# Side-chain swaps in a nanobody against a Streptomyces acetyltransferase

A helical arginine stood out at this site on a GCN5-related N-acetyltransferase from Streptomyces, offering both a charged tip for salt bridges and a long stalk for packing.

The target sequence was: MIGGMANSPISAPTPRAASVATERLLLRPVRQADVPAITRLWTDPQVRHHLGGPVAEQVVRIRQRRVVGAPGVHAVVRAADGVLLGIVTVEPEAREGETEVSYQFLPEHWGHGYAREAVAAVVEATLAGTPSVVALTQEANHRSRRLLEAVGMTHVSSFVEYDAHQVLYRRSR

The starting nanobody was: QLQLVESGGGLVQAGGSMRLSCAASRNIEDDLVGWHRQAPGKQRELVAKILQTSTSYADSVKGRFTISRDNTKNTVYLQMNSLKVEDTAVYYCAALDALIAQTYWGQGTQVTVSS

Backbone model:
């Protein structure tokens, strides 16, 4: 059966990250005005400590061009004042068929529970549409491991990747 | 999602040449694209890589192999010249998405170099 010509959802582009609201946050597609703050996530040594260090300049330039409106990349914005706090990324079928979530937050916004609030919301939204979600973090990144546990994920395997000991976390529907 | 399909493998005599192709389901100019190979009983190893105009090669293939691309066809090539029996392996195309840092792999193509 041929679908109706007035509404052909199968021809729609890859969806942008859906907007999600929480108590304090709006998660929305990345906008051009976000790019300077997001660039800091890729270059700040504190943010990159457990991510392999600052991103190379050539890669930063590529990311700057591609990040605006990128599918699965959510700008995390504080609703009260519109300040960009960080990003949460959702990549379908990223790891052996499972959807992977990752996140990075600017250091001046740490310690307020924003990352936990944002990641919890994304995990819930993701599990509405897929049977499981995974996240990867370095074994030594104890803050990230605690956050993943707090949002209901459990440690399921360990291995070496990206020249570091990694731990994989999963939450299933 | 990125799908990669390798082609061009087969049987070739030592000293011969062969070109492998890696066709991608989208533009991959901004991805770090590499050819890897795995010989029987050995670990998979990087052979050559390209990001935009920058290329690099494993020492064992420098001067013999050339990586290149045609962005109008979303395809990356590996030109292999002066082939040796030691080049026998399954060759895999891989692309690392620069933004997400996700690596995508093809299913591989066999290259067999006979003496």
């Amino acid at each position: 059966m041929i679908g109706g010509m007035a509404n052909s959802p199968i021809s729609a582009p890859t969806p942008r990250a859906a907007s999600v609201a929480t108590e304090r946050l709006l998660l929305r597609p990345v906008r051009q005005a976000d790019v300077p703050a997001i660039t800091r996530l890729w270059t700040d040594p504190q943010v990159r400590h457990h991510l392999g260090g600052p991103v190379a300049e050539q890669v930063v330039r590529i990311r700057q061009r591609r990040v605006v409106g990128a599918p699965g990349v959510h700008a995390v914005v504080r609703a009260a004042d519109g300040v960009l706090l960080g990003i949460v990324t959702v990549e379908p079928e990223a790891r052996e068929g499972e959807t992977e979530v990752s996140y990075q937050f600017l250091p001046e916004h740490w310690g307020h529970g924003y990352a936990r609030e944002a990641v919890a919301a994304v995990v819930e939204a993701t599990l509405a549409g897929t049977p499981s979600v995974v996240a990867l973090t370095q074994e030594a990144n104890h803050r990230s491991r605690r956050l993943l546990e707090a949002v209901g994920m459990t440690h399921v395997s360990s291995f070496v990747e990206y020249d570091a000991h990694q731990v994989l976390y999963r939450r299933s529907r | 999602q990125l799908q990669l399909v390798e082609s061009g493998g087969g049987l070739v005599q030592a000293g011969g040449s062969m070109r492998l192709s890696c066709a991608a389901s989208r533009n991959i100019e901004d991805d770090l694209v590499g050819w890897h190979r795995q010989a029987p009983g050995k670990q998979r190893e990087l052979v050559a890589k390209i990001l935009q105009t920058s290329t690099s090669y494993a020492d064992s293939v420098k001067g013999r192999f050339t990586i290149s691309r045609d962005n109008t066809k979303n395809t990356v090539y590996l030109q292999m010249n002066s082939l040796k029996v030691e080049d026998t392996a399954v060759y895999y195309c891989a692309a690392l998405d620069a933004l997400i840092a996700q690596t995508y792999w093809g299913q591989g193509t066999q290259v067999t170099v006979s003496s």

All structures and changes in binding were computed predictions, with nothing measured at the bench. Numbering ran sequentially along each chain, without an antibody scheme.

That arginine was target Arg66, which paired with nanobody Asp31 and Asp97. Its helical neighbours included Gln58, Ile62, Arg63 and Arg65, while the nanobody's CDR3 loop also reached a strand and loop around target Glu91 and Ala94. Each mutant was compared with the parent sequence, meaning the best design up to that point.

## Leu51 to Asp

Swapping Leu51 to Asp in CDR2 was predicted to be tolerated. Leucine had rested against target Gln58 and Ile62, whereas aspartate found no steady partner. The pose shifted, and nanobody Asp30 stopped packing against target Arg66. Those contacts seemed dispensable, but with nothing gained, the parent sequence stayed.

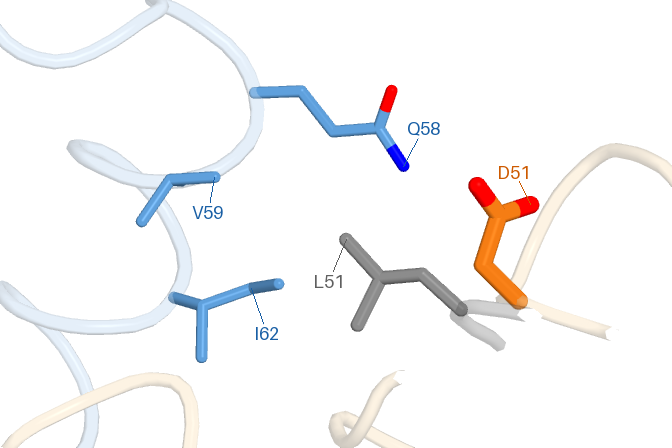
Leu51 to Asp beside target Gln58, Val59 and Ile62, with the old side chain gray, the new one orange and target residues blue. Throughout, dashed lines are the polar contacts of just the one model drawn; the description keeps to bonds found in a majority of the models.

## Asp31 to Glu and Gln102 to Asp

Predicted binding was reduced by Asp31 to Glu with Gln102 to Asp. In CDR1, Asp31 had formed a salt bridge with target Arg66, and in CDR3, Gln102 had leaned on target Ala94. The mutant could not be placed reliably. Either a lengthened bridge or an acid near target Glu91 might have been responsible.

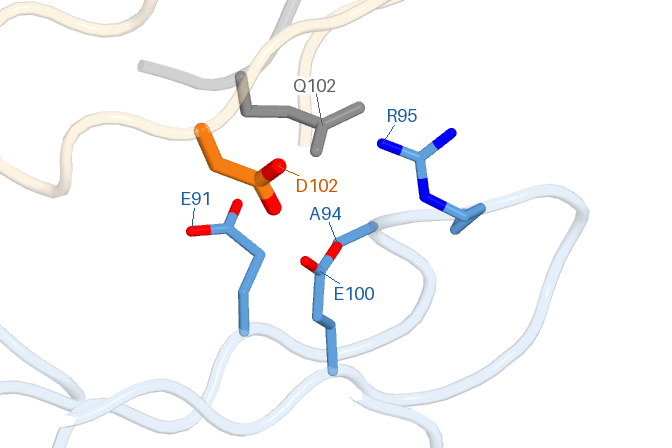
Gln102 to Asp among target Glu91, Ala94, Arg95 and Glu100.

## Asp30 to Ala and Gln52 to Leu

Together, Asp30 to Ala and Gln52 to Leu were expected to hurt. Both original residues had touched target Ile62, with Asp30 in CDR1 bridging to target Arg65 and Gln52 in CDR2 hydrogen-bonding to target Gln58. The new arrangement was uncertain, but neither nonpolar side chain could have supplied those polar interactions.

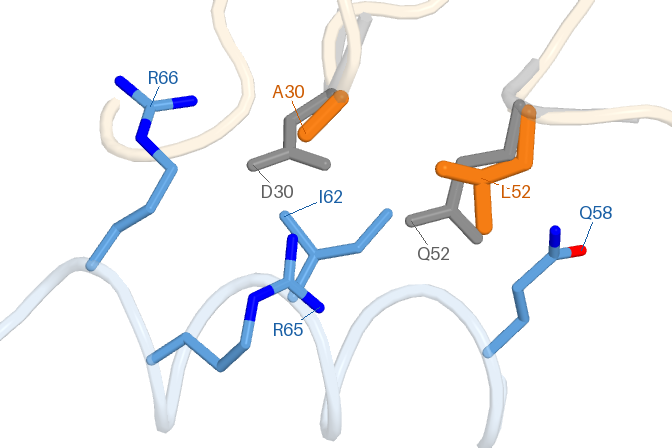
Asp30 to Ala and Gln52 to Leu, overlaid on the parent pose, with target Gln58, Ile62, Arg65 and Arg66.

## Asp97 to Tyr and Gln102 to Leu

The CDR3 swaps Asp97 to Tyr and Gln102 to Leu were predicted to destabilize the complex. They removed a charge paired with target Arg66 and altered the side chain against target Ala94. Losing the salt bridge was a plausible cause, though no trustworthy pose emerged and neither swap was tried alone.

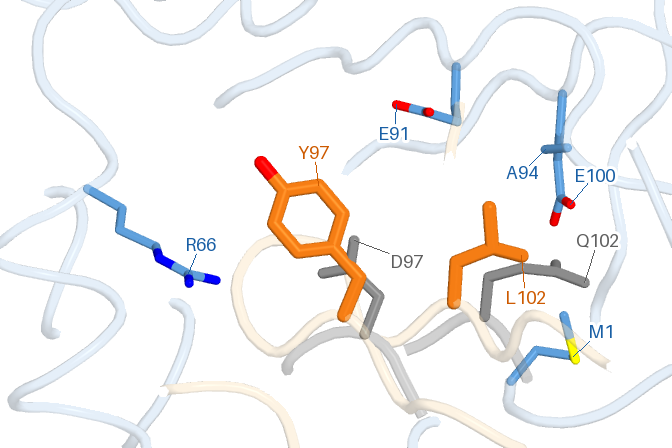
Asp97 to Tyr and Gln102 to Leu with target Arg66, Glu91 and Ala94.

## Ala98 to Lys

Ala98 to Lys in CDR3 was predicted to be damaging. Alanine had made a backbone hydrogen bond to target Arg63, and lysine's contacts remained unresolved. A positive charge was probably unwelcome beside a helix already rich in arginine.

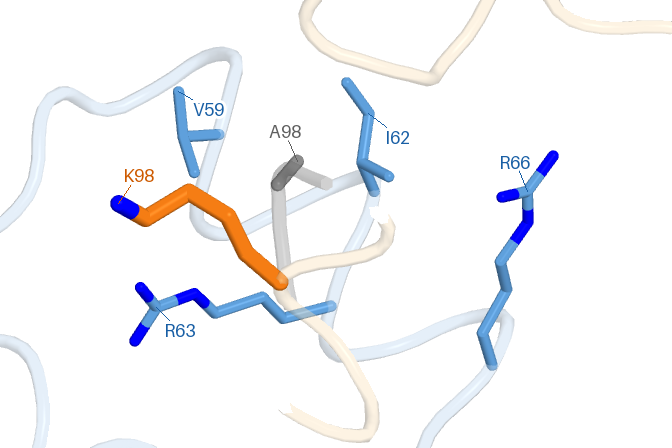
Ala98 to Lys near target Val59, Ile62, Arg63 and Arg66.

## Leu99 to Ile

Changing Leu99 to Ile reduced predicted binding. This CDR3 leucine had nestled against target Arg63, Arg66 and Val67, and the mutant had no dependable docking position. Isoleucine is just as large and greasy but branches nearer the backbone, which suggested that shape mattered here.

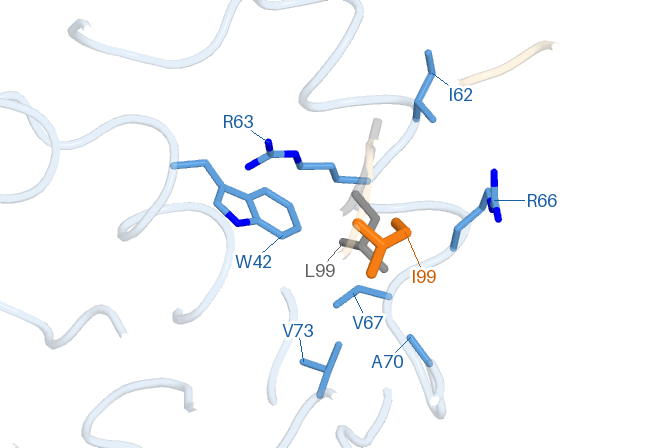
Leu99 to Ile among target Trp42, Arg63, Arg66 and Val67.

## Asp30 to Gly

On its own, Asp30 to Gly was predicted to be harmful. Glycine removed the side chain that had bridged to target Arg65 and lain against target Ile62 and Arg66, and it may also have loosened CDR1. Although the resulting pose was unclear, this single swap argued that Asp30 mattered in its own right.

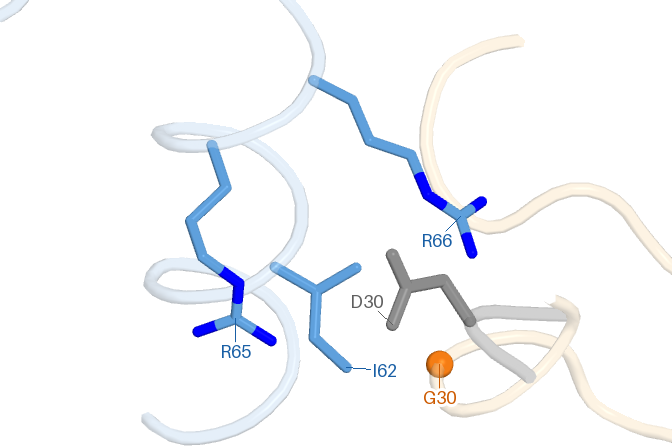
Asp30 to Gly facing target Ile62, Arg65 and Arg66.

## Leu99 to Asp

Leu99 to Asp was expected to hurt. An acid might seem suited to target Arg63 and Arg66, but leucine had met them, and target Val67, through nonpolar packing. The mutant's placement was unreliable, yet the outcome suggested that this spot favored a fitted hydrocarbon over a complementary charge.

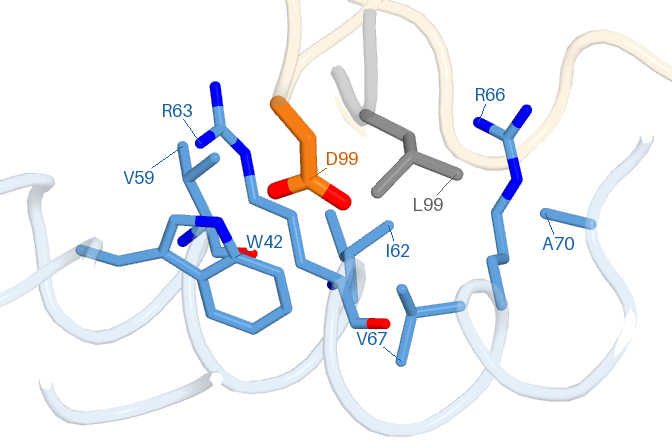
Leu99 to Asp, superimposed on the parent pose, with target Trp42, Arg63, Arg66 and Val67.

## Gln52 to Asp and Ala101 to Phe

Combining Gln52 to Asp with Ala101 to Phe was predicted to be damaging. Gln52 had hydrogen-bonded to target Gln58 and touched target Ile62, while Ala101 in CDR3 only grazed target Arg63 and Tyr162. Aspartate may have been too short or phenylalanine too bulky, but the model was too uncertain to tell.

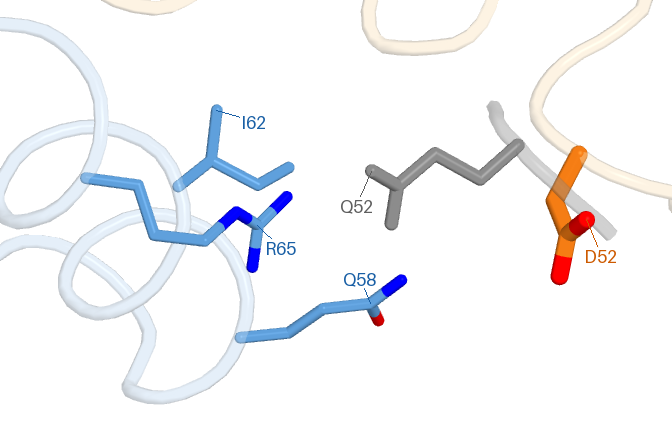
Gln52 to Asp beside target Gln58, Ile62 and Arg65.

## Asp30 to Phe and Gln102 to Ile

The mutant carrying Asp30 to Phe and Gln102 to Ile had reduced predicted binding. Phenylalanine could not replace the salt bridge to target Arg65, consistent with the earlier swaps at position 30. Without a credible pose, isoleucine's effect near target Ala94 could not be read. The starting design remained the parent sequence.

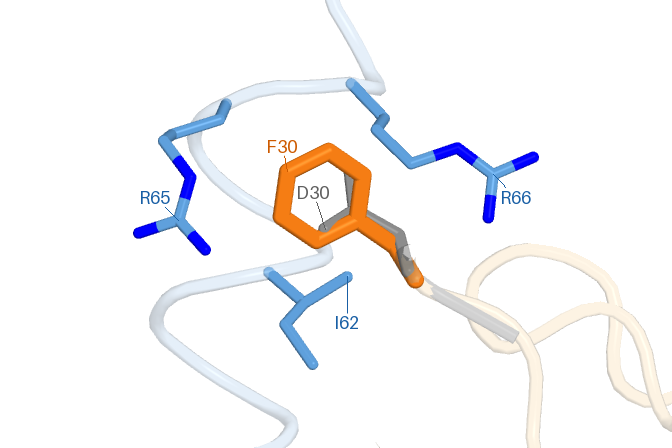
Asp30 to Phe with target Ile62, Arg65 and Arg66.

## Ser54 to Asp and Gln102 to Ile

Ser54 to Asp with Gln102 to Ile was predicted to be advantageous, and both swaps entered the parent sequence. In CDR2, serine had scarcely reached target Gln58, whereas aspartate hydrogen-bonded to it. Isoleucine kept the contact with target Ala94 and added packing against target Glu91, presumably along its methylene groups.

The pose also shifted, and neither swap could take sole credit. Still, the result pointed to Phe30 as the likelier problem in the preceding mutant.

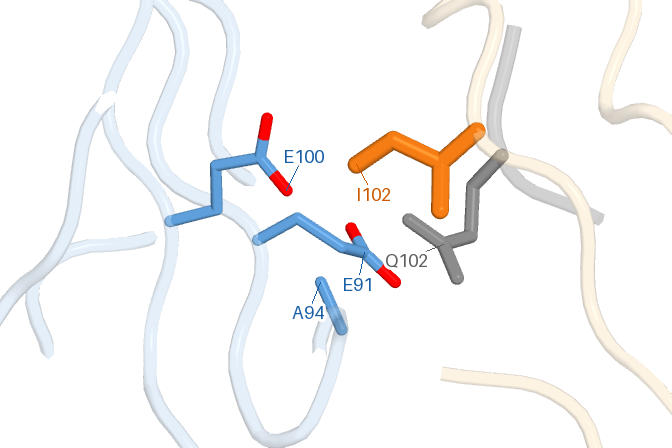
Gln102 to Ile near target Glu91, Ala94 and Glu100.

## Ala98 to Leu

Ala98 to Leu was predicted to stabilize the complex and was carried forward. The backbone hydrogen bond to target Arg63 persisted, and the longer side chain now reached target Val59. Set beside the lysine mutant, this suggested that there was room for a larger residue, with nonpolar bulk suiting the valine better than a positive charge.

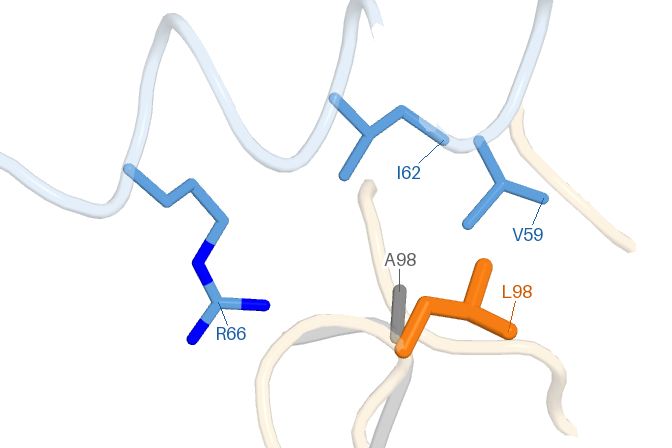
Ala98 to Leu alongside target Val59, Ile62 and Arg66.

## Arg26 to Phe and Asp54 to Asn

Pairing Arg26 to Phe with Asp54 to Asn was predicted to be harmful, so neither was kept. In CDR1, Arg26 had sat near the like charge of target Arg66, and phenylalanine made no lasting contact. Asn54 hydrogen-bonded to target Gln58, which Asp54 only brushed in this parent's model. Both changes looked benign, so the contacts did not explain the result.

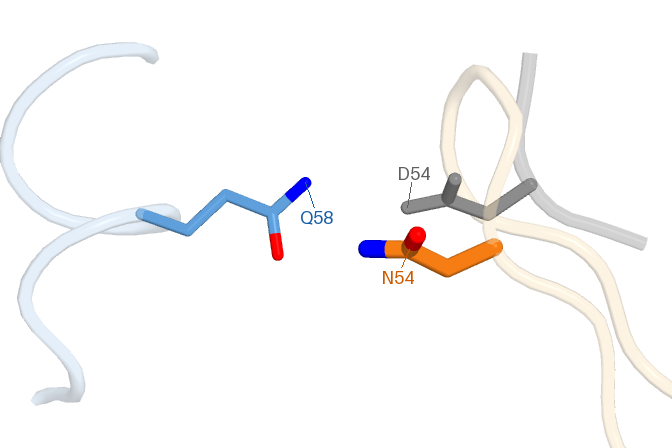
Asp54 to Asn next to target Gln58.

## Asp30 to Gln and Tyr104 to Arg

With Asp30 to Gln and Tyr104 to Arg, predicted binding was reduced, and the parent sequence stood. Gln30 still touched target Ile62 but traded the salt bridge with target Arg65 for a hydrogen bond. In CDR3, Arg104 replaced tyrosine's hydrogen bond to target Glu91 with a salt bridge, and hydrogen-bonded to the backbone of target Pro92 and Glu93. The charge lost at position 30 may have outweighed these additions, although Arg104 was never assessed alone.

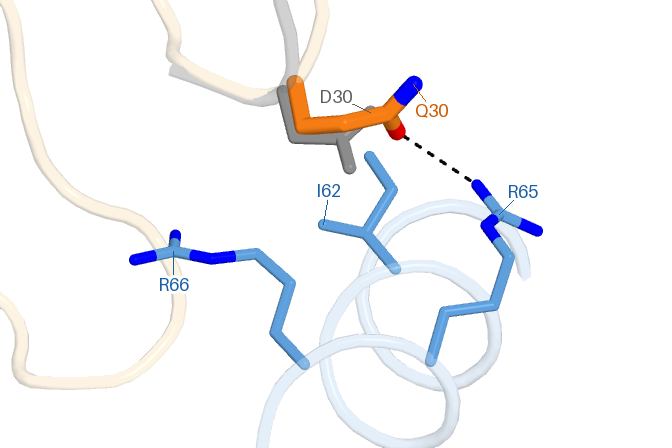
Asp30 to Gln opposite target Ile62, Arg65 and Arg66.

## Ala101 to Met

Ala101 to Met was expected to help, and it was retained. In this parent, alanine had made a backbone hydrogen bond to target Tyr162, whereas methionine merely skimmed target Arg63 and Tyr162. Elsewhere, Gln1 of the nanobody framework gained a hydrogen bond to the backbone of target Pro92. The local contacts did not account for the improvement, which may have been indirect.

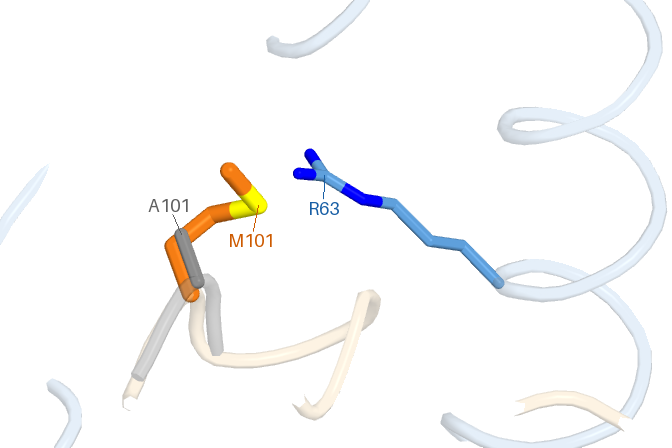
Ala101 to Met beside target Arg63.

## Ser54 to Asp, Ala98 to Leu, Ala101 to Met and Gln102 to Ile

The design carrying these four swaps was the best overall and ranked far above the start, with a predicted interface of moderate confidence.

Its sequence was: QLQLVESGGGLVQAGGSMRLSCAASRNIEDDLVGWHRQAPGKQRELVAKILQTDTSYADSVKGRFTISRDNTKNTVYLQMNSLKVEDTAVYYCAALDLLIMITYWGQGTQVTVSS

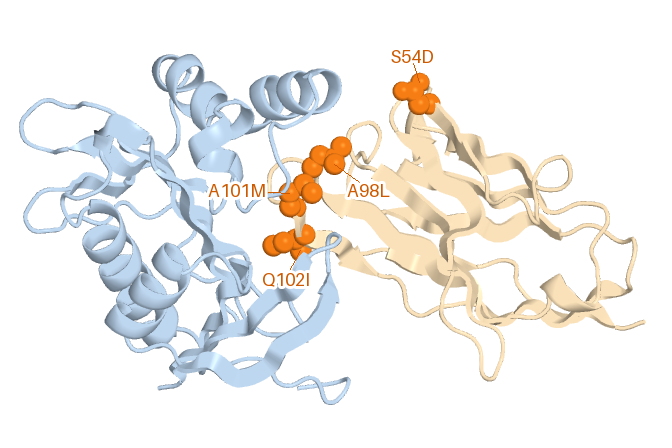
The whole final complex, with the target pale blue, the nanobody pale orange and side chains differing from the start as orange spheres.

## What this target wanted from a binder

The predictions favored acids facing the helical arginines, with nanobody Asp30 against target Arg65, and nanobody Asp31 and Asp97 against target Arg66. The case was firmest for Asp30, since the others were changed only in paired swaps. They also favored leucines in CDR3, with Leu98 on target Val59 and Leu99 among target Trp42, Arg63, Arg66 and Val67.

Around target Glu91, the preferred model used nonpolar packing from nanobody Ile100 and Ile102 and a hydrogen bond from Tyr104. Polar Gln52 and Asp54 in CDR2 engaged target Gln58. Methionine was preferred to alanine at nanobody position 101 for unclear reasons, while position 51 accepted either leucine or aspartate.

In the binder, the predictions argued against removing the acid at 30, placing lysine at 98, or changing the branching or charge at 99. Overall they favored negative charge at the tips of the target's arginines, with well-fitted nonpolar side chains alongside.